Interviewer: The target is the protein-export protein SecB from Fokinia: MENSDKATSSLEGQQVPVLEVQFQFLKDLSFESNGHYISSESPIQQDIRVSFDVNVVVFDVRNTYDVVLNCKVESMFKEQLVFVVELQYCARITIAEHVSEQDREIMLFVTTPTLLFPYVRNIVSDVACLGSYPVLLLAPFDFAALYARKKSE

The starting binder is a nanobody: QVQLQESGGGSVQAGGSLRLSCVASGSTYVFYRMDWYRQAPGKQRELVAGIRMLGLANYGDFVKGRFTISRDNAKNTVYLQMDSLKPEDTAVYYCAAIKNFFNVDEYDYWGHGTQVTVSS

A model of the two together, with the target as the first chain:
Amino acid sequence: MENSDKATSSLEGQQVPVLEVQFQFLKDLSFESNGHYISSESPIQQDIRVSFDVNVVVFDVRNTYDVVLNCKVESMFKEQLVFVVELQYCARITIAEHVSEQDREIMLFVTTPTLLFPYVRNIVSDVACLGSYPVLLLAPFDFAALYARKKSE
Amino acid sequence: QVQLQESGGGSVQAGGSLRLSCVASGSTYVFYRMDWYRQAPGKQRELVAGIRMLGLANYGDFVKGRFTISRDNAKNTVYLQMDSLKPEDTAVYYCAAIKNFFNVDEYDYWGHGTQVTVSS
Repeated sequence: MENSDKATSSLEGQQVPVLEVQFQFLKDLSFESNGHYISSESPIQQDIRVSFDVNVVVFDVRNTYDVVLNCKVESMFKEQLVFVVELQYCARITIAEHVSEQDREIMLFVTTPTLLFPYVRNIVSDVACLGSYPVLLLAPFDFAALYARKKSE
Repeated sequence: QVQLQESGGGSVQAGGSLRLSCVASGSTYVFYRMDWYRQAPGKQRELVAGIRMLGLANYGDFVKGRFTISRDNAKNTVYLQMDSLKPEDTAVYYCAAIKNFFNVDEYDYWGHGTQVTVSS
């Protein structure tokens, strides 16, 4: 194991990743199916509401974090809940010691959630399918735009 | 349930120092942002200092240079070191937190406040 020696980092090349994903996992998943509506009109259109947030756990081991992407999906029909999916998807990452505080924050709140989003998208799609609901594919989410809005404070 | 608890307030002579602490309990997550506000009687709350998860700090114009905000993520605690205190710093000081950066313009949690009194 190479230590934090700067010379050793230089020997690993100019393109050495400053962010490494150690592993990732589904931390929590809940699904509640509240109904399959019957209507004289087919197909039944559902209103899909999606929200995200990101939480971080800092460990005693330096430069190690858990980044948790939280996703809530609610399907509504005429103001009644059809189903809800809530999940937490996590990556354990390390960030190189030399990374600035601002860049480190971007890696935690933008880069890592962006990397995790496709896994969250697939889980949501699979769960909706298990509930016999229409195929649901979450649209890409722009974590960078959201971060830029918060930063303007 | 998450709770914020301030401590370290009290009475001090002008020119003195105090260190406020705000401990967050009930969460293993580090909050995106933790802020100190103050409110004197008959005045609106005003931002004293804020600090983001990794230590990026900002200060209200009147307190910059005299106060220092810091945080210890392992203890889930934010500190406000107040030096060169003036009688106009007399107020109740509140800790506030934003859980994640997706909640624009809204604090998720507020503490109960701690009184700071600066006498001349």

Where do they meet?

Designer: The binder's CDR1 loop lies along a target strand around V56, CDR2 meets a helix around target E105, and CDR3 reaches hydrophobic target residues including F109, F143 and L146. Numbering is sequential along each chain, not an antibody scheme. All structures and outcomes here are computed predictions, not measurements.

Interviewer: Would the binder bind better or worse after Y29F and F101L?

Designer: Worse, by prediction. In CDR1, Y29 rests against target N55 and V57; in CDR3, F101 contacts target F109, L146, Y147 and K150. This candidate has no reliable pose, so losing either the hydroxyl at 29 or the ring at 101 could be responsible.

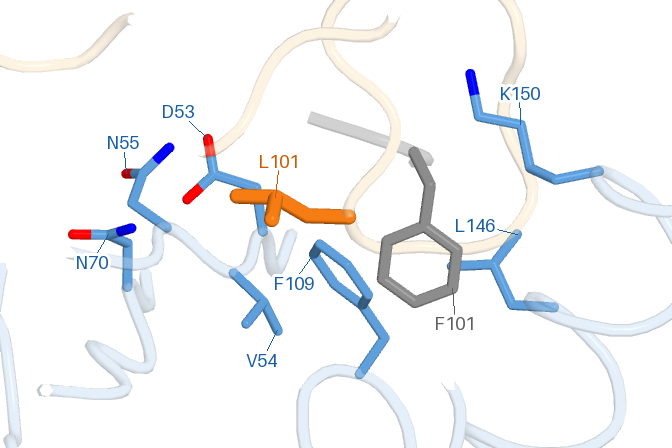
F101L, laid onto the earlier pose, shows the old side chain in gray, the new in orange, and target residues including F109 and L146 in blue. The close-ups each come from a single predicted structure, whose polar contacts are dashed; only those that persist from model to model count as bonds in the text.

Interviewer: Characterise the outcome of Y29R with N103I.

Designer: Impaired predicted binding. Arginine replaces a ring on the target strand with a flexible, charged chain, while CDR3's N103 has no consistent contact to lose. That suggests position 29, but the candidate cannot be placed well enough to tell.

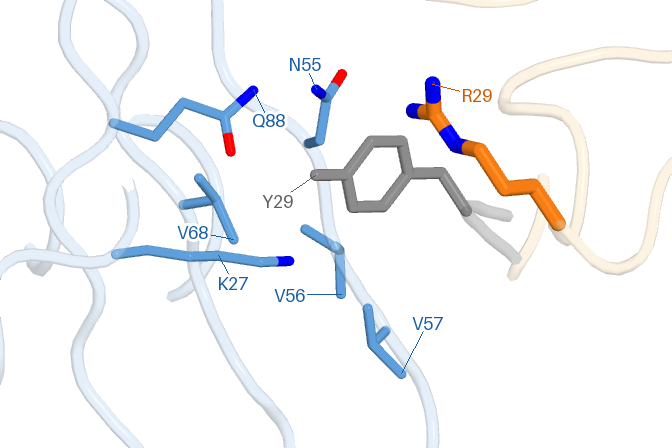
Y29R is shown with target N55, V57 and V68.

Interviewer: Is binding enhanced by Y32R and R33L in CDR1?

Designer: No, it is predicted to be diminished. Y32 leans on target F109, while R33 has no regular partner. Losing that aromatic pairing is a plausible cost, although the new contacts are uncertain.

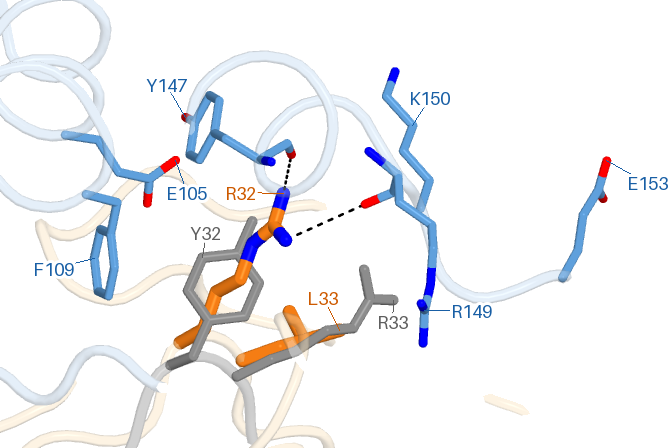
Y32R and R33L are shown with target E105, F109 and Y147.

Interviewer: Is binding diminished with R52Q and F102Y?

Designer: No; it is predicted to be enhanced, and this becomes the current lead. In CDR2, Q52 gives up arginine's salt bridge to target E105 and hydrogen bond to target Y147. In CDR3, Y102 stays against target V54, F143 and L146, adds F109 and Y147, and hydrogen bonds to F109's backbone. Binder Y32 and N100 gain hydrogen bonds to target E105 and N55, respectively. Tyrosine may suit a hydrophobic site with an available backbone partner, but neither substitution is isolated.

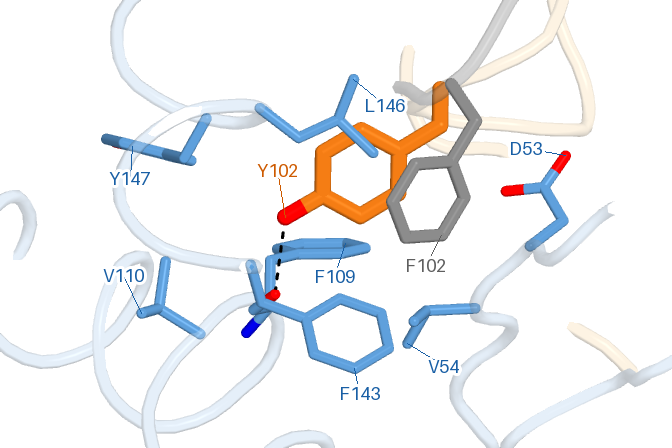
F102Y is shown with target V54, F109, F143 and Y147.

Interviewer: Better or worse after Y29Q and N103Y?

Designer: Far worse, in the prediction. In the current lead, Y29 also touches target V68 and hydrogen bonds to Q88, while binder N103 bonds to target D53 and the F52 backbone. No dependable pose emerges; glutamine may sacrifice packing, and tyrosine may be too long for asparagine's bonds.

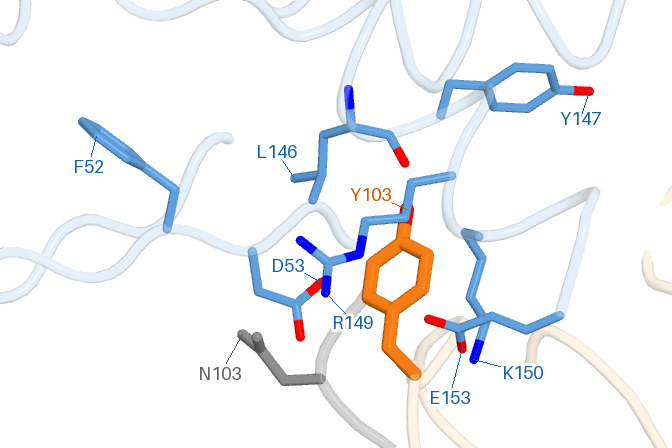
N103Y is laid onto the earlier pose beside target F52 and D53.

Interviewer: How would you characterise L54F with Y102D?

Designer: Severely impaired binding is expected. CDR2's L54 sits against target R104, E105 and L108, where phenylalanine adds bulk. Aspartate at 102 would put a charge among hydrophobic side chains, usually a costly arrangement, though the candidate's placement is unresolved.

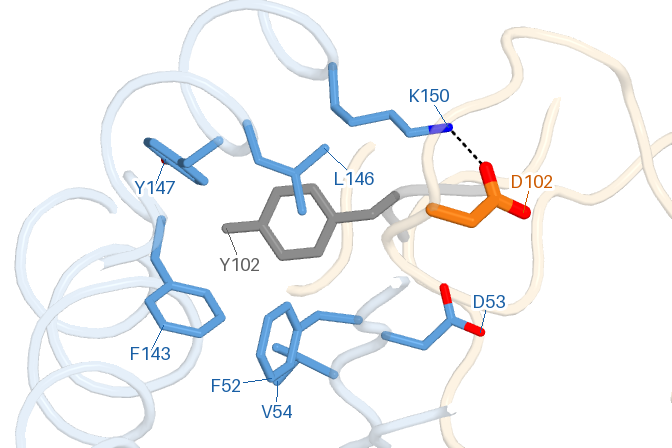
Y102D is shown with target V54, F143 and L146.

Interviewer: Do T28L and F101P enhance binding?

Designer: No, predicted binding is greatly diminished. CDR1's T28 only grazes target V57, whereas F101 contacts target F109 and Y147 and bonds through its backbone to K150. Proline removes the aromatic ring and constrains the loop, which may matter here, but there is no trustworthy pose to check.

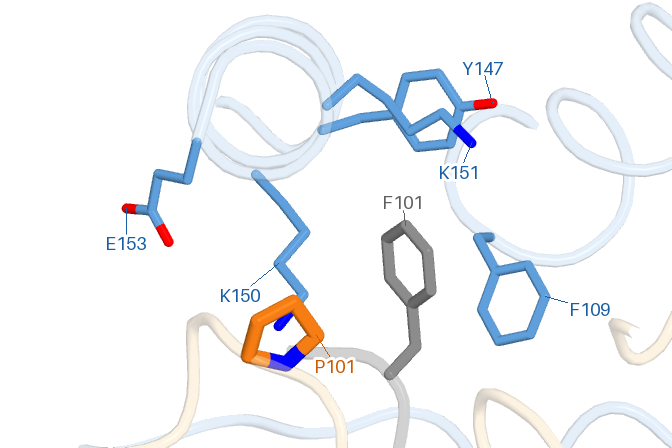
F101P is laid onto the earlier pose beside target F109, Y147 and K150.

Interviewer: Do V30K and F101D diminish it?

Designer: Yes, sharply, according to the prediction. CDR1's V30 pairs its backbone with target V56 and touches V58. Both substitutions put charges where hydrophobic side chains pack, which may explain why the candidate finds no settled position.

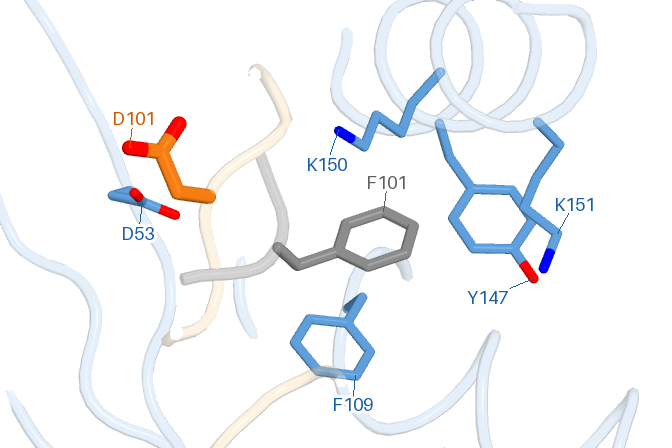
F101D is laid onto the earlier pose beside target F109, Y147 and K150.

Interviewer: Would Y29W with Y102T bind better or worse?

Designer: Much worse, as modelled, with no clear pose. Tryptophan enlarges the ring against the target strand. Threonine keeps a hydroxyl at 102, but is probably too short to fill tyrosine's space or reach the backbone of target F109.

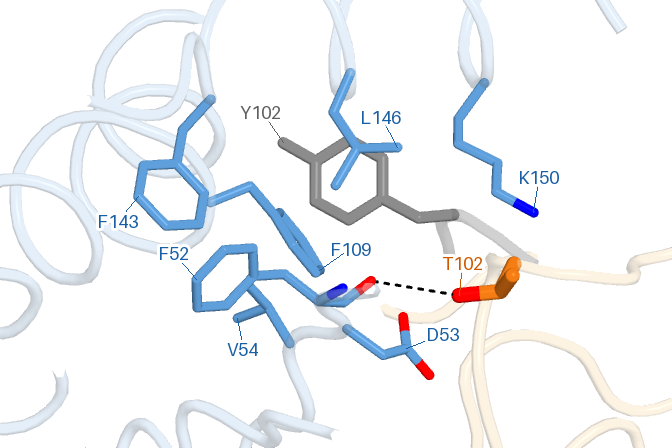
Y102T is shown with target V54, F109 and F143.

Interviewer: What is the outcome of L54P with Y102F?

Designer: Impaired predicted binding. Phenylalanine lacks the hydroxyl available to bond with target F109's backbone, and proline may distort CDR2 where leucine meets the helix. The new geometry is uncertain, and the two effects cannot be separated.

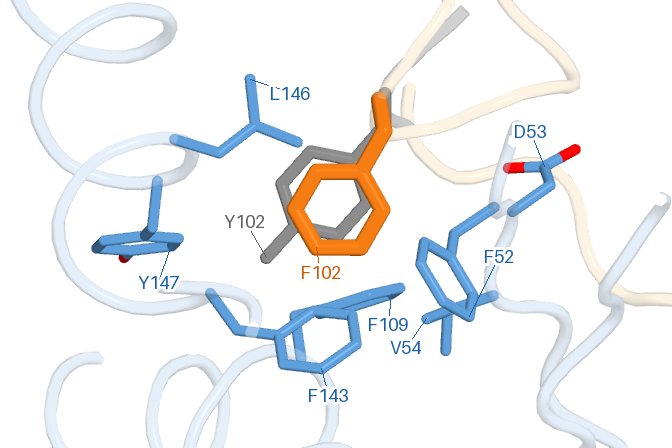
Y102F is shown with target F109, F143 and Y147.

Interviewer: Is binding enhanced by Y29F and Y32P?

Designer: No, it is expected to fall steeply. Y29 hydrogen bonds to target Q88, while Y32 bonds to target E105 and rests on F109. Neither replacement side chain can make those bonds, and proline could reshape CDR1, though no firm pose shows this.

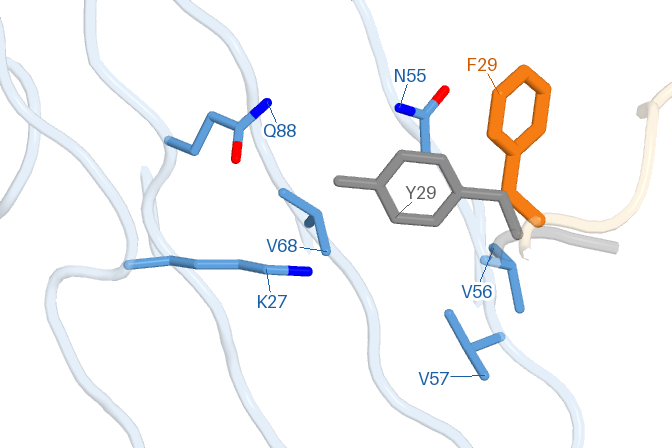
Y29F is shown with target N55, V57 and Q88.

Interviewer: Is it diminished with Y32F and F101Y?

Designer: Yes, greatly, by prediction. Position 32 loses the hydroxyl that can bond to target E105, while 101 gains one near target F109, Y147 and K150. The new contacts are unknown, but keeping both rings is apparently not enough.

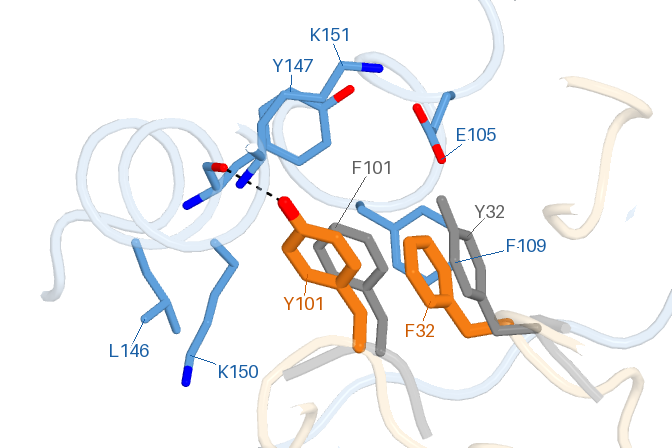
F101Y and Y32F are shown with target E105, F109 and Y147.

Interviewer: Better or worse after T28L and K99R?

Designer: Better, as computed, and both carry forward into the current lead. L28 brushes target V57, as threonine does, and now also K27. In CDR3, R99 skims target N55 just like lysine. These faint contacts do not explain the gain.

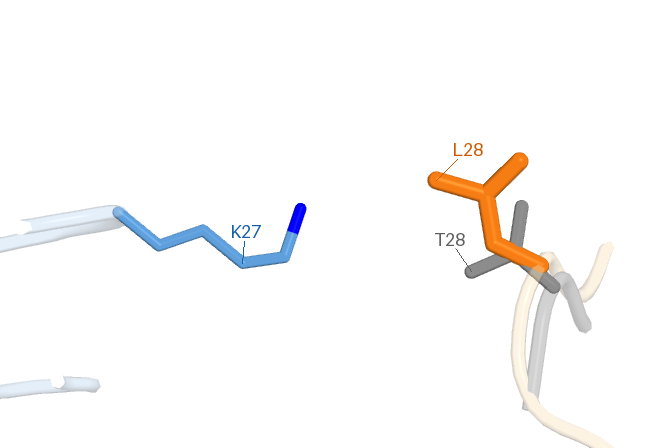
T28L is shown with target K27.

Interviewer: Characterise L54G with L56D in CDR2.

Designer: Improved predicted binding, making this the current lead. G54 trades leucine's packing on target R104 and E105 for a backbone hydrogen bond to E105. Binder position 56, previously without a consistent partner in the lead, forms a salt bridge with target K151.

The pose also shifts. Binder L28 pairs its backbone with target V58, and V30 gains packing on target V56 and Y65. Binder Y29 leaves target V68, and binder M53 leaves target V56 and F109. Less bulk and a complementary charge may together let the loops reseat.

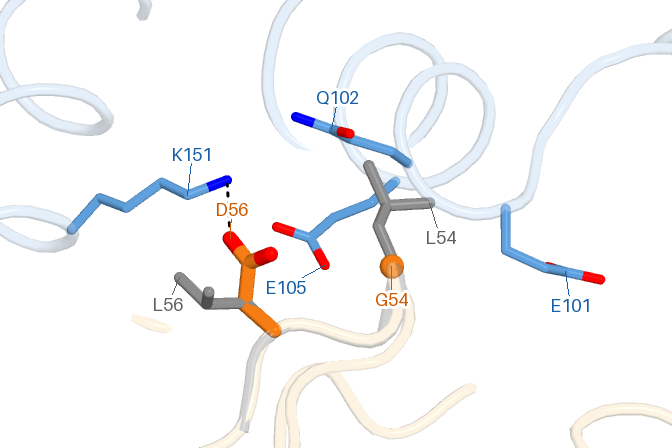
L54G and L56D are shown with target E105 and K151, with the old binder laid onto the new pose.

Interviewer: Do Y29F and R99T enhance binding?

Designer: No, modelled binding is much diminished. Y29 lies on target N55 and V57, and R99 now packs against N55 too. Threonine may fall short of it. Y29 has no hydrogen bond to the target in this lead, and without a reliable new pose its share of the loss is unclear.

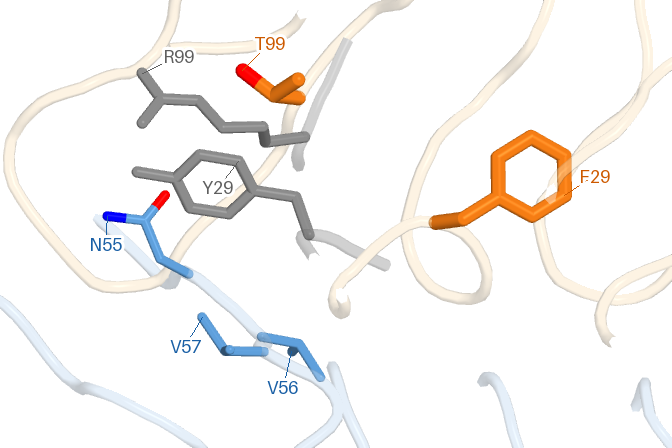
Y29F and R99T are laid onto the earlier pose beside target N55, V56 and V57.

Interviewer: Do V30W and F31I diminish it?

Designer: Yes, a large loss is predicted. V30 nestles among target V56, V58, Y65 and F109, while its neighbour F31 only grazes F109. Tryptophan probably crowds valine's space, although the candidate cannot be confidently positioned.

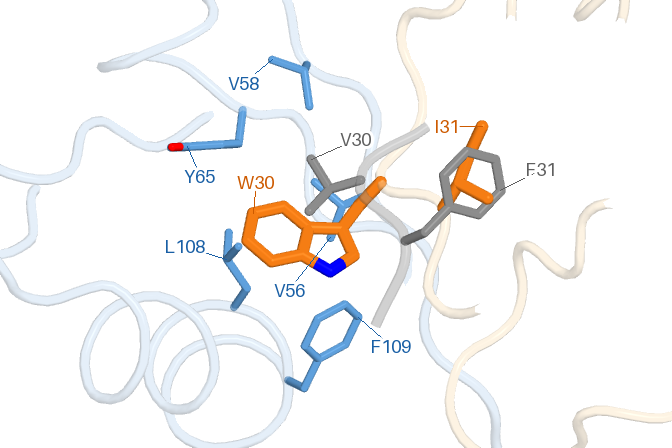
V30W and F31I are shown with target V56, V58, Y65 and F109.

Interviewer: Would the binder bind better or worse after Q52L, N100S and F101P?

Designer: Better, by prediction, and all three enter the current lead. L52 exchanges a hydrogen bond to target E105 for packing on K151. S100 keeps asparagine's bonds to target D53 and the V54 backbone, without its packing. P101 retains target F109 and Y147 but loses V110, L146 and K150. Binder Y32 and Y102 gain contact with target Y147, while Y29 leaves target N55 and binder M53 loses a backbone bond to target E105.

Smaller CDR3 residues may let the tyrosines approach Y147. F101P also appears in an earlier candidate that fares far worse, so its value probably depends on its neighbours and the pose.

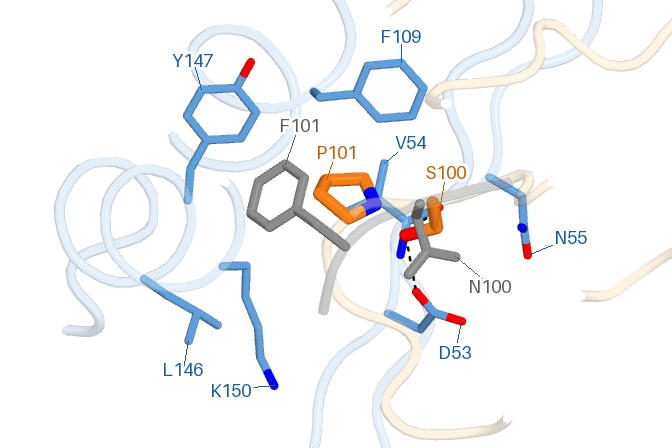
F101P and N100S are shown with target D53, V54, F109 and Y147.

Interviewer: Which design is best overall?

Designer: This one, which has a confidently modelled interface and is predicted to bind far better than the start: QVQLQESGGGSVQAGGSLRLSCVASGSLYVFYRMDWYRQAPGKQRELVAGILMGGDANYGDFVKGRFTISRDNAKNTVYLQMDSLKPEDTAVYYCAAIRSPYNVDEYDYWGHGTQVTVSS

It carries T28L, R52L, L54G, L56D, K99R, N100S, F101P and F102Y.

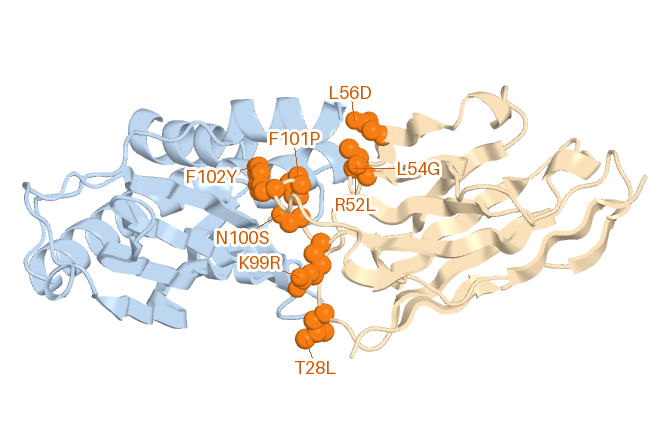
The final complex shows the target in pale blue, the binder in pale orange, and side chains differing from the start as orange spheres.

Interviewer: What does this target want from a binder?

Designer: The predictions favor backbone pairing of binder L28 and V30 with target V58 and V56, with a compact hydrophobic side chain at 30. They favor tyrosines at 32 and 102 around target F109 and Y147, the latter tyrosine also bonding to F109's backbone. A small polar residue at 100 serves target D53. In CDR2, they favor glycine at 54 beside target E105, with leucine at 52 and aspartate at 56 meeting target K151.

They discourage charge or bulk at binder position 30, aspartate at 101, short polar residues at 102, and replacing Y29 or Y32. Every candidate combines substitutions, so these preferences are best supported as combinations.